Interviewer: The target is Dongia's regulator of nucleoside diphosphate kinase: MIRHDNQPPIVISEAEHARLSNLAEANRHLPGVADYLLTELERATIASDSELGRDIVTMNTELEYRDESTGATRRVTLVYPEAQDIAAWKISVLTPVGAALIGLAAGQSIAFEDRTGETRRLTVTRIFERGT

The starting binder is an antibody Fv: VH: EVQLVESGGGLVQPGGSLRLSCAASGFTLKLTYIHWVRQAPGKGLEWVARIMVVVDVTRYADSVKGRFTISADTSKNTAYLQMNSLRAEDTAVYYCSRSVLRYDFTLGVWGQGTLVTVSS VL: DIQMTQSPSSLSASVGDRVTITCRASQDIYDLLAWYQQKPGKAPKLLIYSASSLQSGVPSRFSGSRSGTDFTLTISSLQPEDFATYYCQQDYDYTLTFGQGTKVEIK

Structure prediction before any mutation:
């Protein structure tokens, strides 16, 4: 998993930044994904937890994204690895898709190159906040 | 004191262009949304555009897509609305308004408005 | 787009009256609705956010409530400064929409 040039700006809460940094450091044995996540965390704008609302992809957020290369739309929840459940559409932040999506706003796109050199581009189309 | 002040309104011919400014004071733009809301004479409120400043994400009403561009310059603490290909139906008072990321699109701070008249 | 149907379009009332204005969303928007007051020649002013939360500095005679997709703004005892136009606005969708407004006039 290799970062594409011209990455969009992202924003991550102070508490999630700390926790995700620790998670990525503890998992540096994962090829490419942990280093990708650490690099994204280094460039992120950090906001206090009280400043963020429902228009940013945070941990435990249900969202819809589109894979622009295939046109496929997916509805998932971004979770920590221990809560991963593919049958329930819960994807770990320590996956290529999960690491690419964290900190994006609805309407943002991000691209990365996979292990084969192919470019994947994901667009966050919707973030779900129900019963707020 | 948290304040927004619009400027740049005026009389313009159809097909013309105009740039509105929204100067913020008492807060910084980065972790906010700035919106433009317009009101045609004797009519209700119509949302036009917004920008999530921290990530530079913009949204537009269908009536203005492709003609209007919202932007922000955090170094000047100012947002802008570039209006191109203006039409008579764009005649309105244009307000800028702020929402904070936490409360999404609740418009808690408003400027005084600036009048845009599109007429031959 | 989410349509906000506001009623009535106008009403006449006397100082001291209880006034009720309603707004119906075309789909579920949860509690993501705001109410604004606008006086002639002035910018709108936020009154209520999240359906029922009173904005700082707004008198307690203003209240908001929700029943499903129906939202209500209530002024418990109308004051002279409350004669204005009132708008609801949904903030659930990425495209914001307002109700058409309710003008509250002196009787």
């Amino acid at each position: 998993m290799i970062r594409h040039d011209n990455q969009p700006p992202i924003v991550i809460s102070e508490a999630e930044h700390a926790r995700l940094s620790n998670l990525a450091e503890a998992n540096r044995h994962l090829p490419g994904v942990a280093d990708y996540l650490l690099t994204e965390l280094e460039r992120a704008t950090i906001a206090s937890d009280s400043e963020l609302g429902r228009d940013i992809v945070t941990m435990n957020t249900e969202l819809e994204y589109r894979d622009e290369s295939t046109g496929a739309t997916r509805r998932v929840t971004l979770v920590y690895p221990e809560a991963q459940d593919i049958a329930a559409w819960k994807i770990s932040v320590l996956t290529p898709v999960g690491a690419a999506l964290i900190g994006l706003a609805a309407g943002q796109s991000i691209a990365f190159e996979d292990r084969t050199g192919e470019t994947r581009r994901l667009t966050v189309t919707r973030i779900f906040e129900r019963g707020t | 004191e948290v304040q927004l002040v619009e400027s740049g309104g005026g009389l313009v011919q159809p097909g013309g262009s105009l740039r509105l400014s929204c100067a913020a004071s008492g807060f910084t733009l980065k972790l906010t949304y700035i919106h433009w809301v317009r009101q045609a004479p004797g009519k209700g409120l119509e949302w036009v555009a917004r920008i999530m400043v921290v990530v530079d994400v913009t949204r537009y009403a269908d009536s203005v897509k492709g003609r209007f561009t919202i932007s922000a310059d955090t170094s000047k603490n100012t947002a802008y609305l570039q209006m191109n290909s203006l039409r008579a139906e764009d005649t309105a008072v244009y307000y800028c308004s702020r929402s904070v990321l936490r409360y999404d699109f609740t418009l808690g701070v408003w400027g005084q408005g600036t009048l845009v008249t599109v007429s031959s | 787009d989410i349509q906000m149907t506001q009623s009535p379009s106008s009403l006449s009332a006397s100082v001291g009256d209880r006034v009720t204005i309603t707004c119906r969303a075309s789909q579920d928007i949860y509690d993501l609705l705001a109410w604004y007051q606008q006086k002639p020649g002035k910018a709108p002013k936020l009154l209520i956010y999240s359906a029922s939360s009173l904005q700082s500095g707004v008198p307690s005679r203003f209240s908001g409530s929700r029943s499903g997709t129906d939202f209500t703004l209530t002024i418990s005892s109308l004051q002279p400064e409350d004669f204005a136009t009132y708008y609801c606005q949904q903030d659930y969708d990425y495209t914001l929409t307002f109700g058409q407004g309710t003008k509250v006039e002196i009787k």

Where is the site?

Designer: It spans the S50–I56 loop and nearby residues including P9, V11, T45, A106 and R126. H: and L: mark the binder's heavy and light chains, each numbered sequentially; unprefixed residues are the target's. All structures and outcomes here are computed, not measured.

Interviewer: Do H:L101E, L:Y30L and L:Y92N together reduce predicted affinity?

Designer: Yes, sharply. Originally, H:L101 rests against L52 and shares a backbone hydrogen bond with G53, L:Y92's backbone bonds to R54, and L:Y30 makes no lasting contact. Glutamate may suit greasy L52 poorly, but the mutant has no reliable placement to examine.

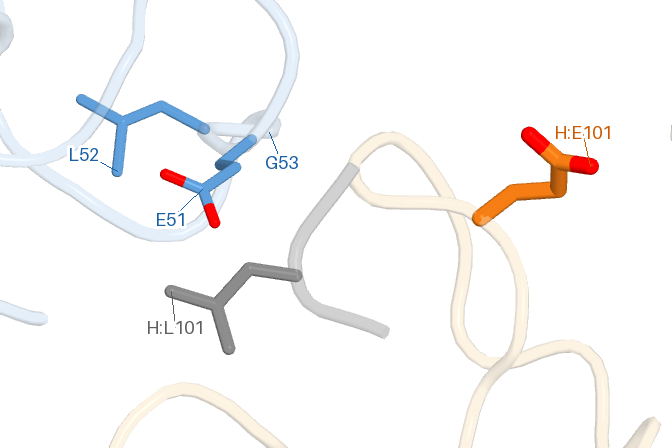
H:L101E overlaid on the earlier pose near L52 and G53, with the old side chain gray, the new orange and target residues blue. In every panel, a dashed line is a polar contact in that particular model; the text follows the consensus of the predictions, so the two can differ.

Interviewer: Would H:L101W, L:L32Y and L:Y94W be a step backward?

Designer: Yes, predicted binding worsens greatly. L:L32 only grazes R54, while L:Y94 in CDR-L3 lies against A106 and R126 and hydrogen-bonds to I127's backbone. Larger rings might crowd the interface, though the new contacts are uncertain.

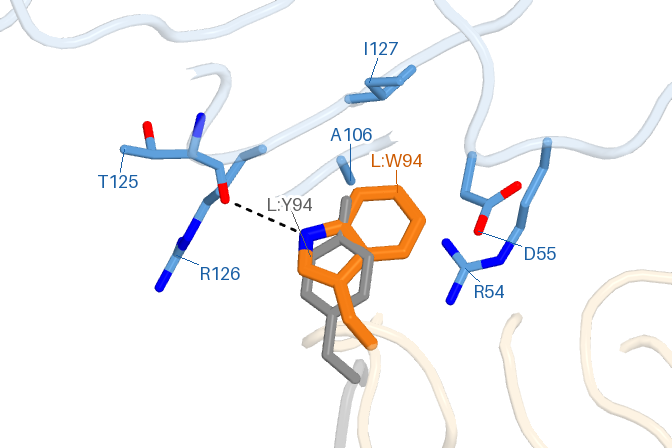
L:Y94W near A106, R126 and I127.

Interviewer: True or false: L:Y94E alone would favor binding.

Designer: False; it is predicted to disfavor binding strongly, leaving no dependable pose. Glutamate apparently cannot replace the tyrosine's broad ring and hydroxyl, even with positive R126 nearby.

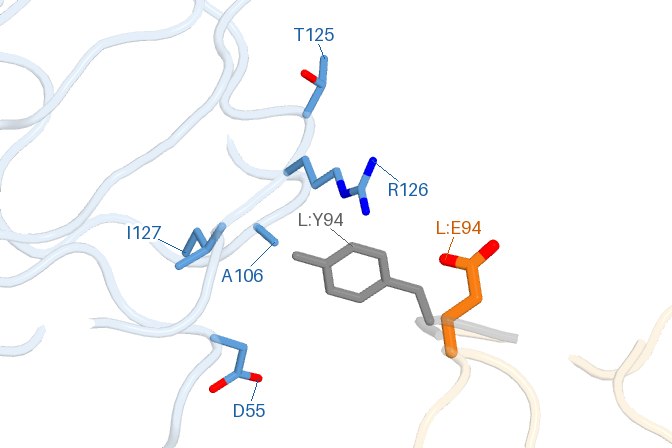
L:Y94E near A106, R126 and I127.

Interviewer: How would you describe the impact of H:L101Y with L:Y92F?

Designer: Very negative, in the model, and the pose becomes uncertain. Phenylalanine could retain L:Y92's backbone bond to R54, so suspicion falls on the ring beside L52, but neither mutation is isolated.

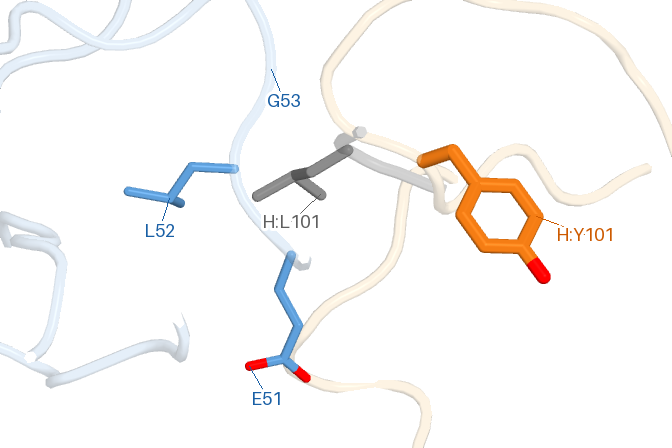
H:L101Y overlaid on the earlier pose near L52 and G53.

Interviewer: Hypothetically, would H:V55N with H:R102N make binding worse or better?

Designer: Much worse, by prediction, with no trustworthy pose. H:V55 in CDR-H2 nestles against P9, I10 and Q108, a largely nonpolar patch that may suit asparagine poorly. H:R102 bonds to E51 backbone to backbone, which needs no particular side chain.

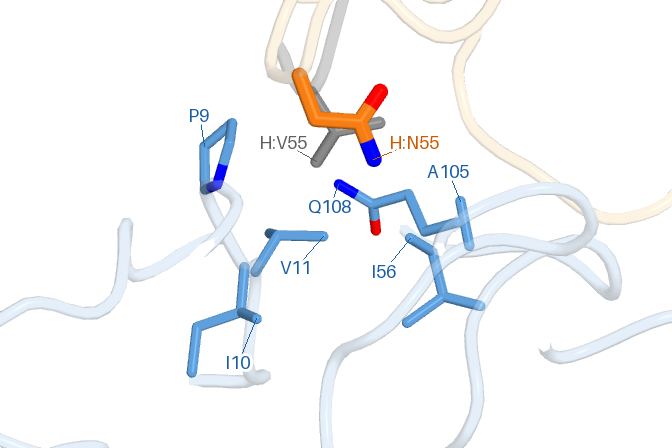
H:V55N overlaid on the earlier pose near P9, I10 and Q108.

Interviewer: Do H:V55I, L:Y92G and L:Y94L reduce predicted affinity?

Designer: Yes, severely. Isoleucine adds bulk by P9, glycine may loosen the backbone holding R54, and leucine lacks the hydroxyl for I127. Without a credible pose, these remain possibilities.

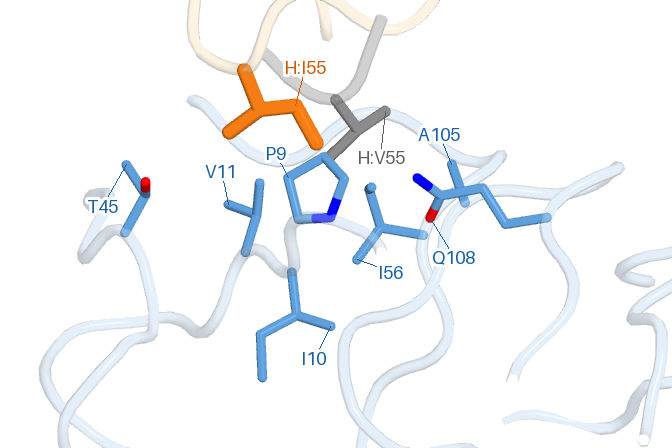
H:V55I near P9, I10 and Q108.

Interviewer: Would H:Y33F with L:D91N be a step backward?

Designer: Yes, a large predicted one, and placement is unresolved. H:Y33 touches and hydrogen-bonds to D55, while L:D91 holds R54 through its backbone and a salt bridge. Losing the hydroxyl, the charge or both could be responsible.

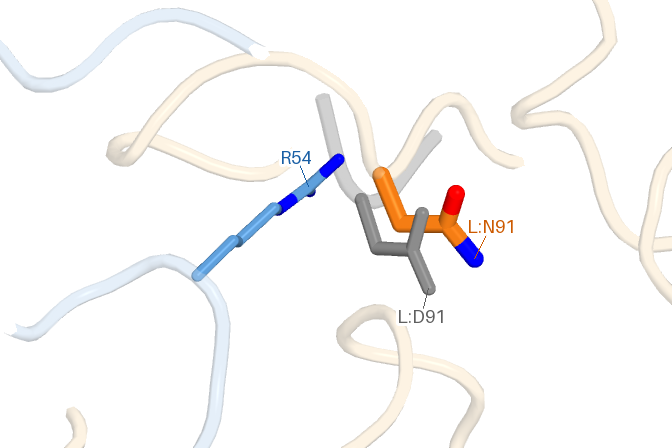
L:D91N beside R54.

Interviewer: True or false: H:M52H, H:V54W and L:Y94K would favor binding.

Designer: False; predicted binding falls steeply, without a settled pose. H:M52 lies against D55, I56 and A105, and H:V54 against V11 and T45. Rings may fit badly there, and lysine brings like charge toward R126.

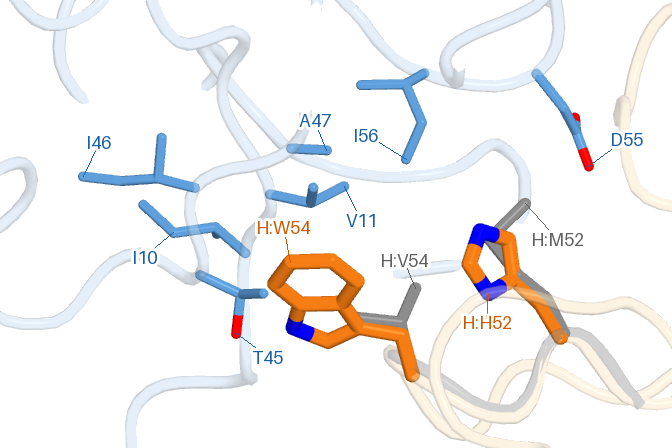
H:V54W and H:M52H overlaid on the earlier pose near V11, T45 and I56.

Interviewer: What is the impact of H:F105Y with L:Y30S?

Designer: Positive, the model suggests; this becomes the current lead. H:F105 only brushes D55, and neither new residue touches the target consistently. Elsewhere, H:R50 gains a salt bridge to D55, but acidic H:D104 also approaches D55, and hydrogen bonds from H:L101, H:D104 and L:Y92 disappear. These mixed shifts don't explain the gain.

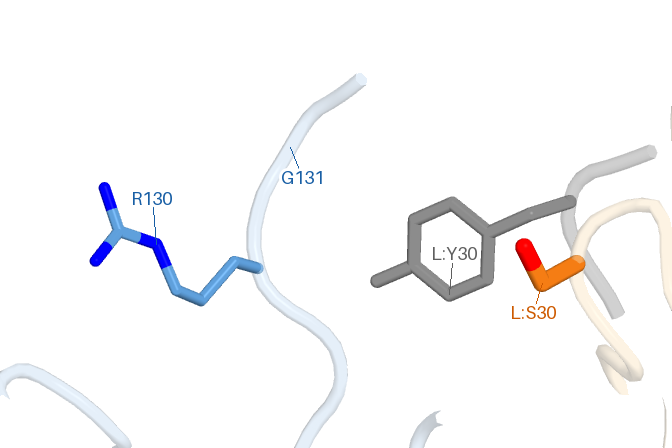
L:Y30S with R130 and G131.

Interviewer: Would H:L31M make the current lead worse or better?

Designer: Better, by prediction, so it is carried forward. In CDR-H1, leucine touches A47, whereas methionine reaches T45 too. Its longer, flexible side chain probably covers that strand surface more fully.

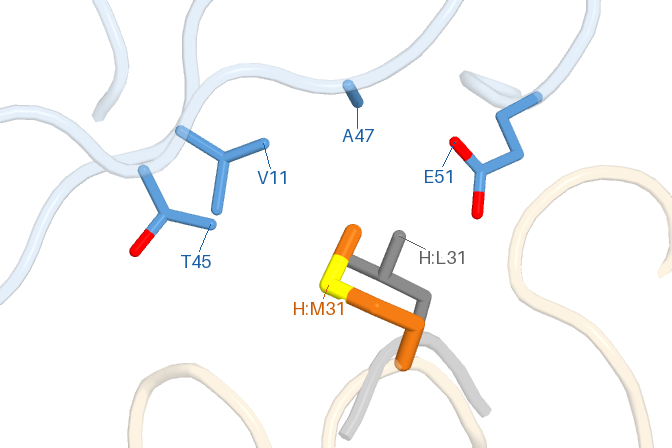
H:L31M near T45 and A47.

Interviewer: Do H:D56G, H:V100E and L:L32Y reduce predicted affinity?

Designer: No, they raise it, and all three join the current lead. Neither heavy-chain position contacts the target consistently, before or after. L:Y32 leans on R54, as the leucine does by this stage, and L:D91 loses its salt bridge. An aromatic ring can suit arginine, but the contacts leave the cause open.

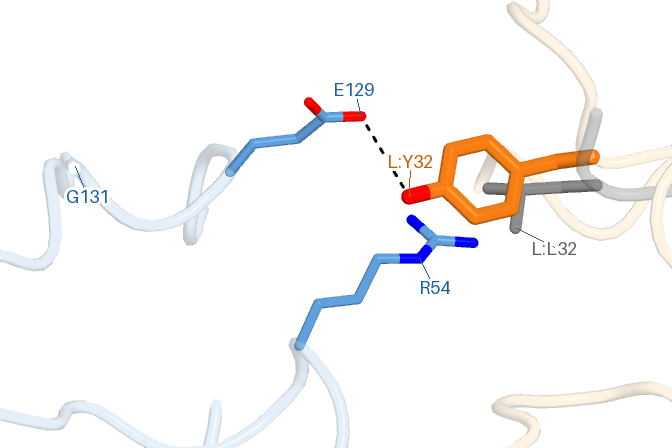
L:L32Y beside R54.

Interviewer: Would H:D104G with L:Y32L be a step backward?

Designer: No, more like standing still in the predictions, so the current lead stays. H:D104 in CDR-H3 hugs R54, forming a salt bridge and bonding to its backbone; glycine hardly reaches it. L:L32 still touches R54. H:L101 and L:Y92 lose backbone bonds, but L:D91's salt bridge returns and H:Y105 meets D55, perhaps compensating.

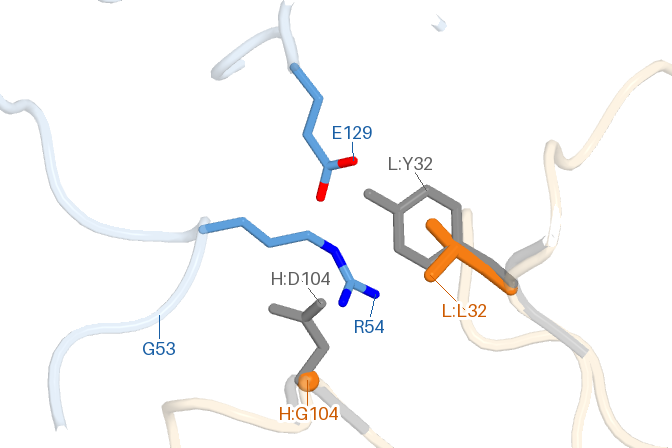
H:D104G and L:Y32L around R54.

Interviewer: True or false: H:K30T, H:R102N and H:D104W would favor binding.

Designer: False; the model strongly disfavors them. H:T30 loses the lysine's faint touch on T45. H:N102 keeps the E51 contacts and adds a hydrogen bond to S50's backbone. H:W104 lies against R54 and D55 without the aspartate's salt bridge or hydrogen bond. The preceding mutant tolerates losing those, so bulk or the other mutations may matter more.

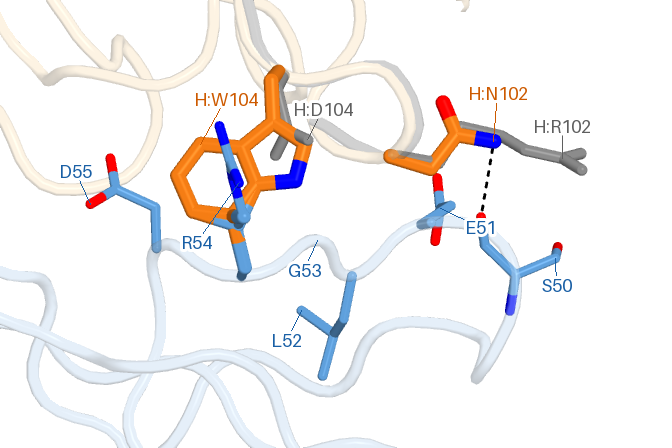
H:R102N and H:D104W along the S50–D55 stretch.

Interviewer: How would you describe the impact of H:Y33R, H:D104Q and L:Y94F?

Designer: Strongly negative, the model says, with no convincing pose. Arginine replaces the ring against D55, glutamine removes a charge facing R54, and phenylalanine lacks the hydroxyl for I127. Their effects cannot be separated.

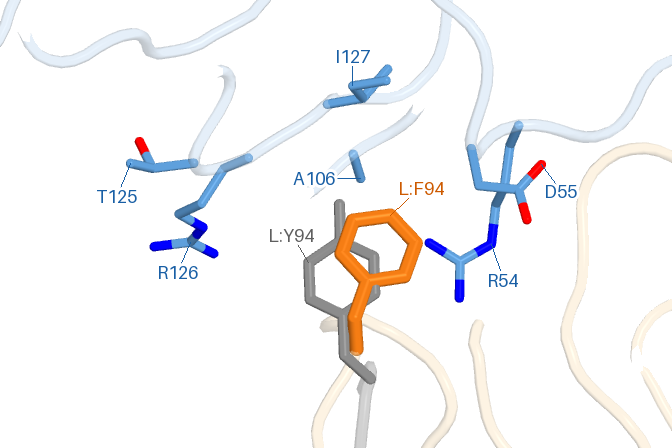
L:Y94F near A106, R126 and I127.

Interviewer: Hypothetically, would H:L101I with H:D104E make binding worse or better?

Designer: Worse, by prediction. Isoleucine touches L52 but loses the G53 backbone bond; glutamate keeps the R54 salt bridge but not the bond to its backbone. H:M52's contact with A105 and L:D93's salt bridge to R126 also vanish. Even similar side chains may shift this loop's fit.

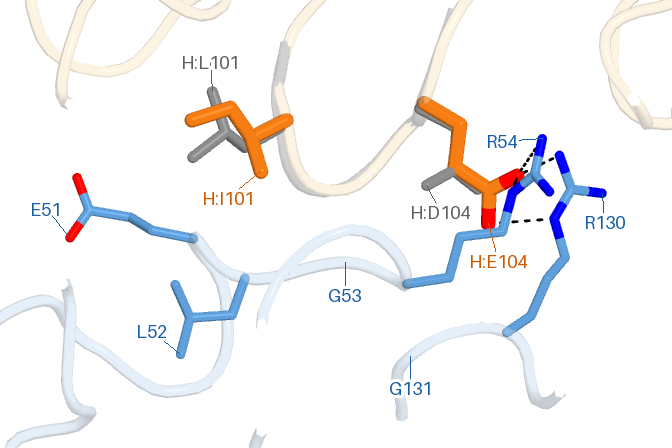
H:D104E and H:L101I near L52, G53 and R54.

Interviewer: Which design is best overall?

Designer: The one carrying H:L31M, H:D56G, H:V100E, H:F105Y, L:Y30S and L:L32Y. It is predicted to bind far better than the start, with a well-defined interface: VH: EVQLVESGGGLVQPGGSLRLSCAASGFTLKMTYIHWVRQAPGKGLEWVARIMVVVGVTRYADSVKGRFTISADTSKNTAYLQMNSLRAEDTAVYYCSRSELRYDYTLGVWGQGTLVTVSS VL: DIQMTQSPSSLSASVGDRVTITCRASQDISDYLAWYQQKPGKAPKLLIYSASSLQSGVPSRFSGSRSGTDFTLTISSLQPEDFATYYCQQDYDYTLTFGQGTKVEIK

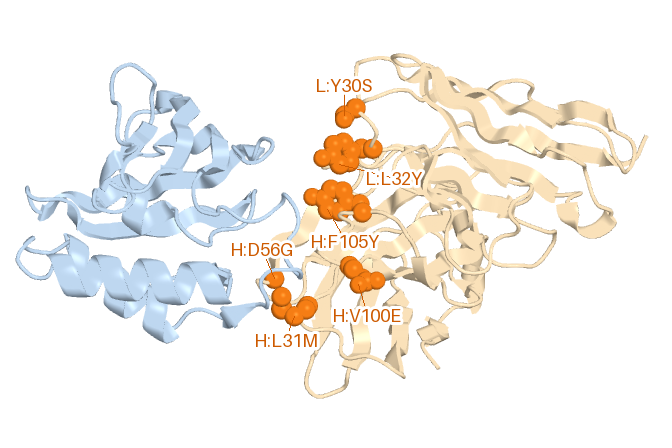
The final complex, with the target pale blue, the binder pale orange and changed side chains as orange spheres.

Interviewer: What does this target want from a binder?

Designer: The predictions favor tyrosine at L:94, against A106 and R126 and bonded to I127, with acidic L:D93 alongside. Nonpolar H:M52, H:V54, H:V55 and H:V57 cover the patch around P9, V11, I56 and Q108, while H:R59 bonds to A106's backbone. Methionine is preferred over leucine at H:31.

On the central loop, H:L101 and H:R102 pair with the backbone, and tyrosines H:Y33 and H:Y105 both hydrogen-bond to D55 in the final model. R54 is surrounded by H:D104, L:Y32 and the backbones of L:D91 and L:Y92, though H:D104's charge appears dispensable in one combination.

The clearest thing to avoid is glutamate at L:94. Every other mutant altering L:Y94, H:Y33, H:V55, H:L101 or L:Y92 also fares worse, but only as a combination, so those warnings are less certain.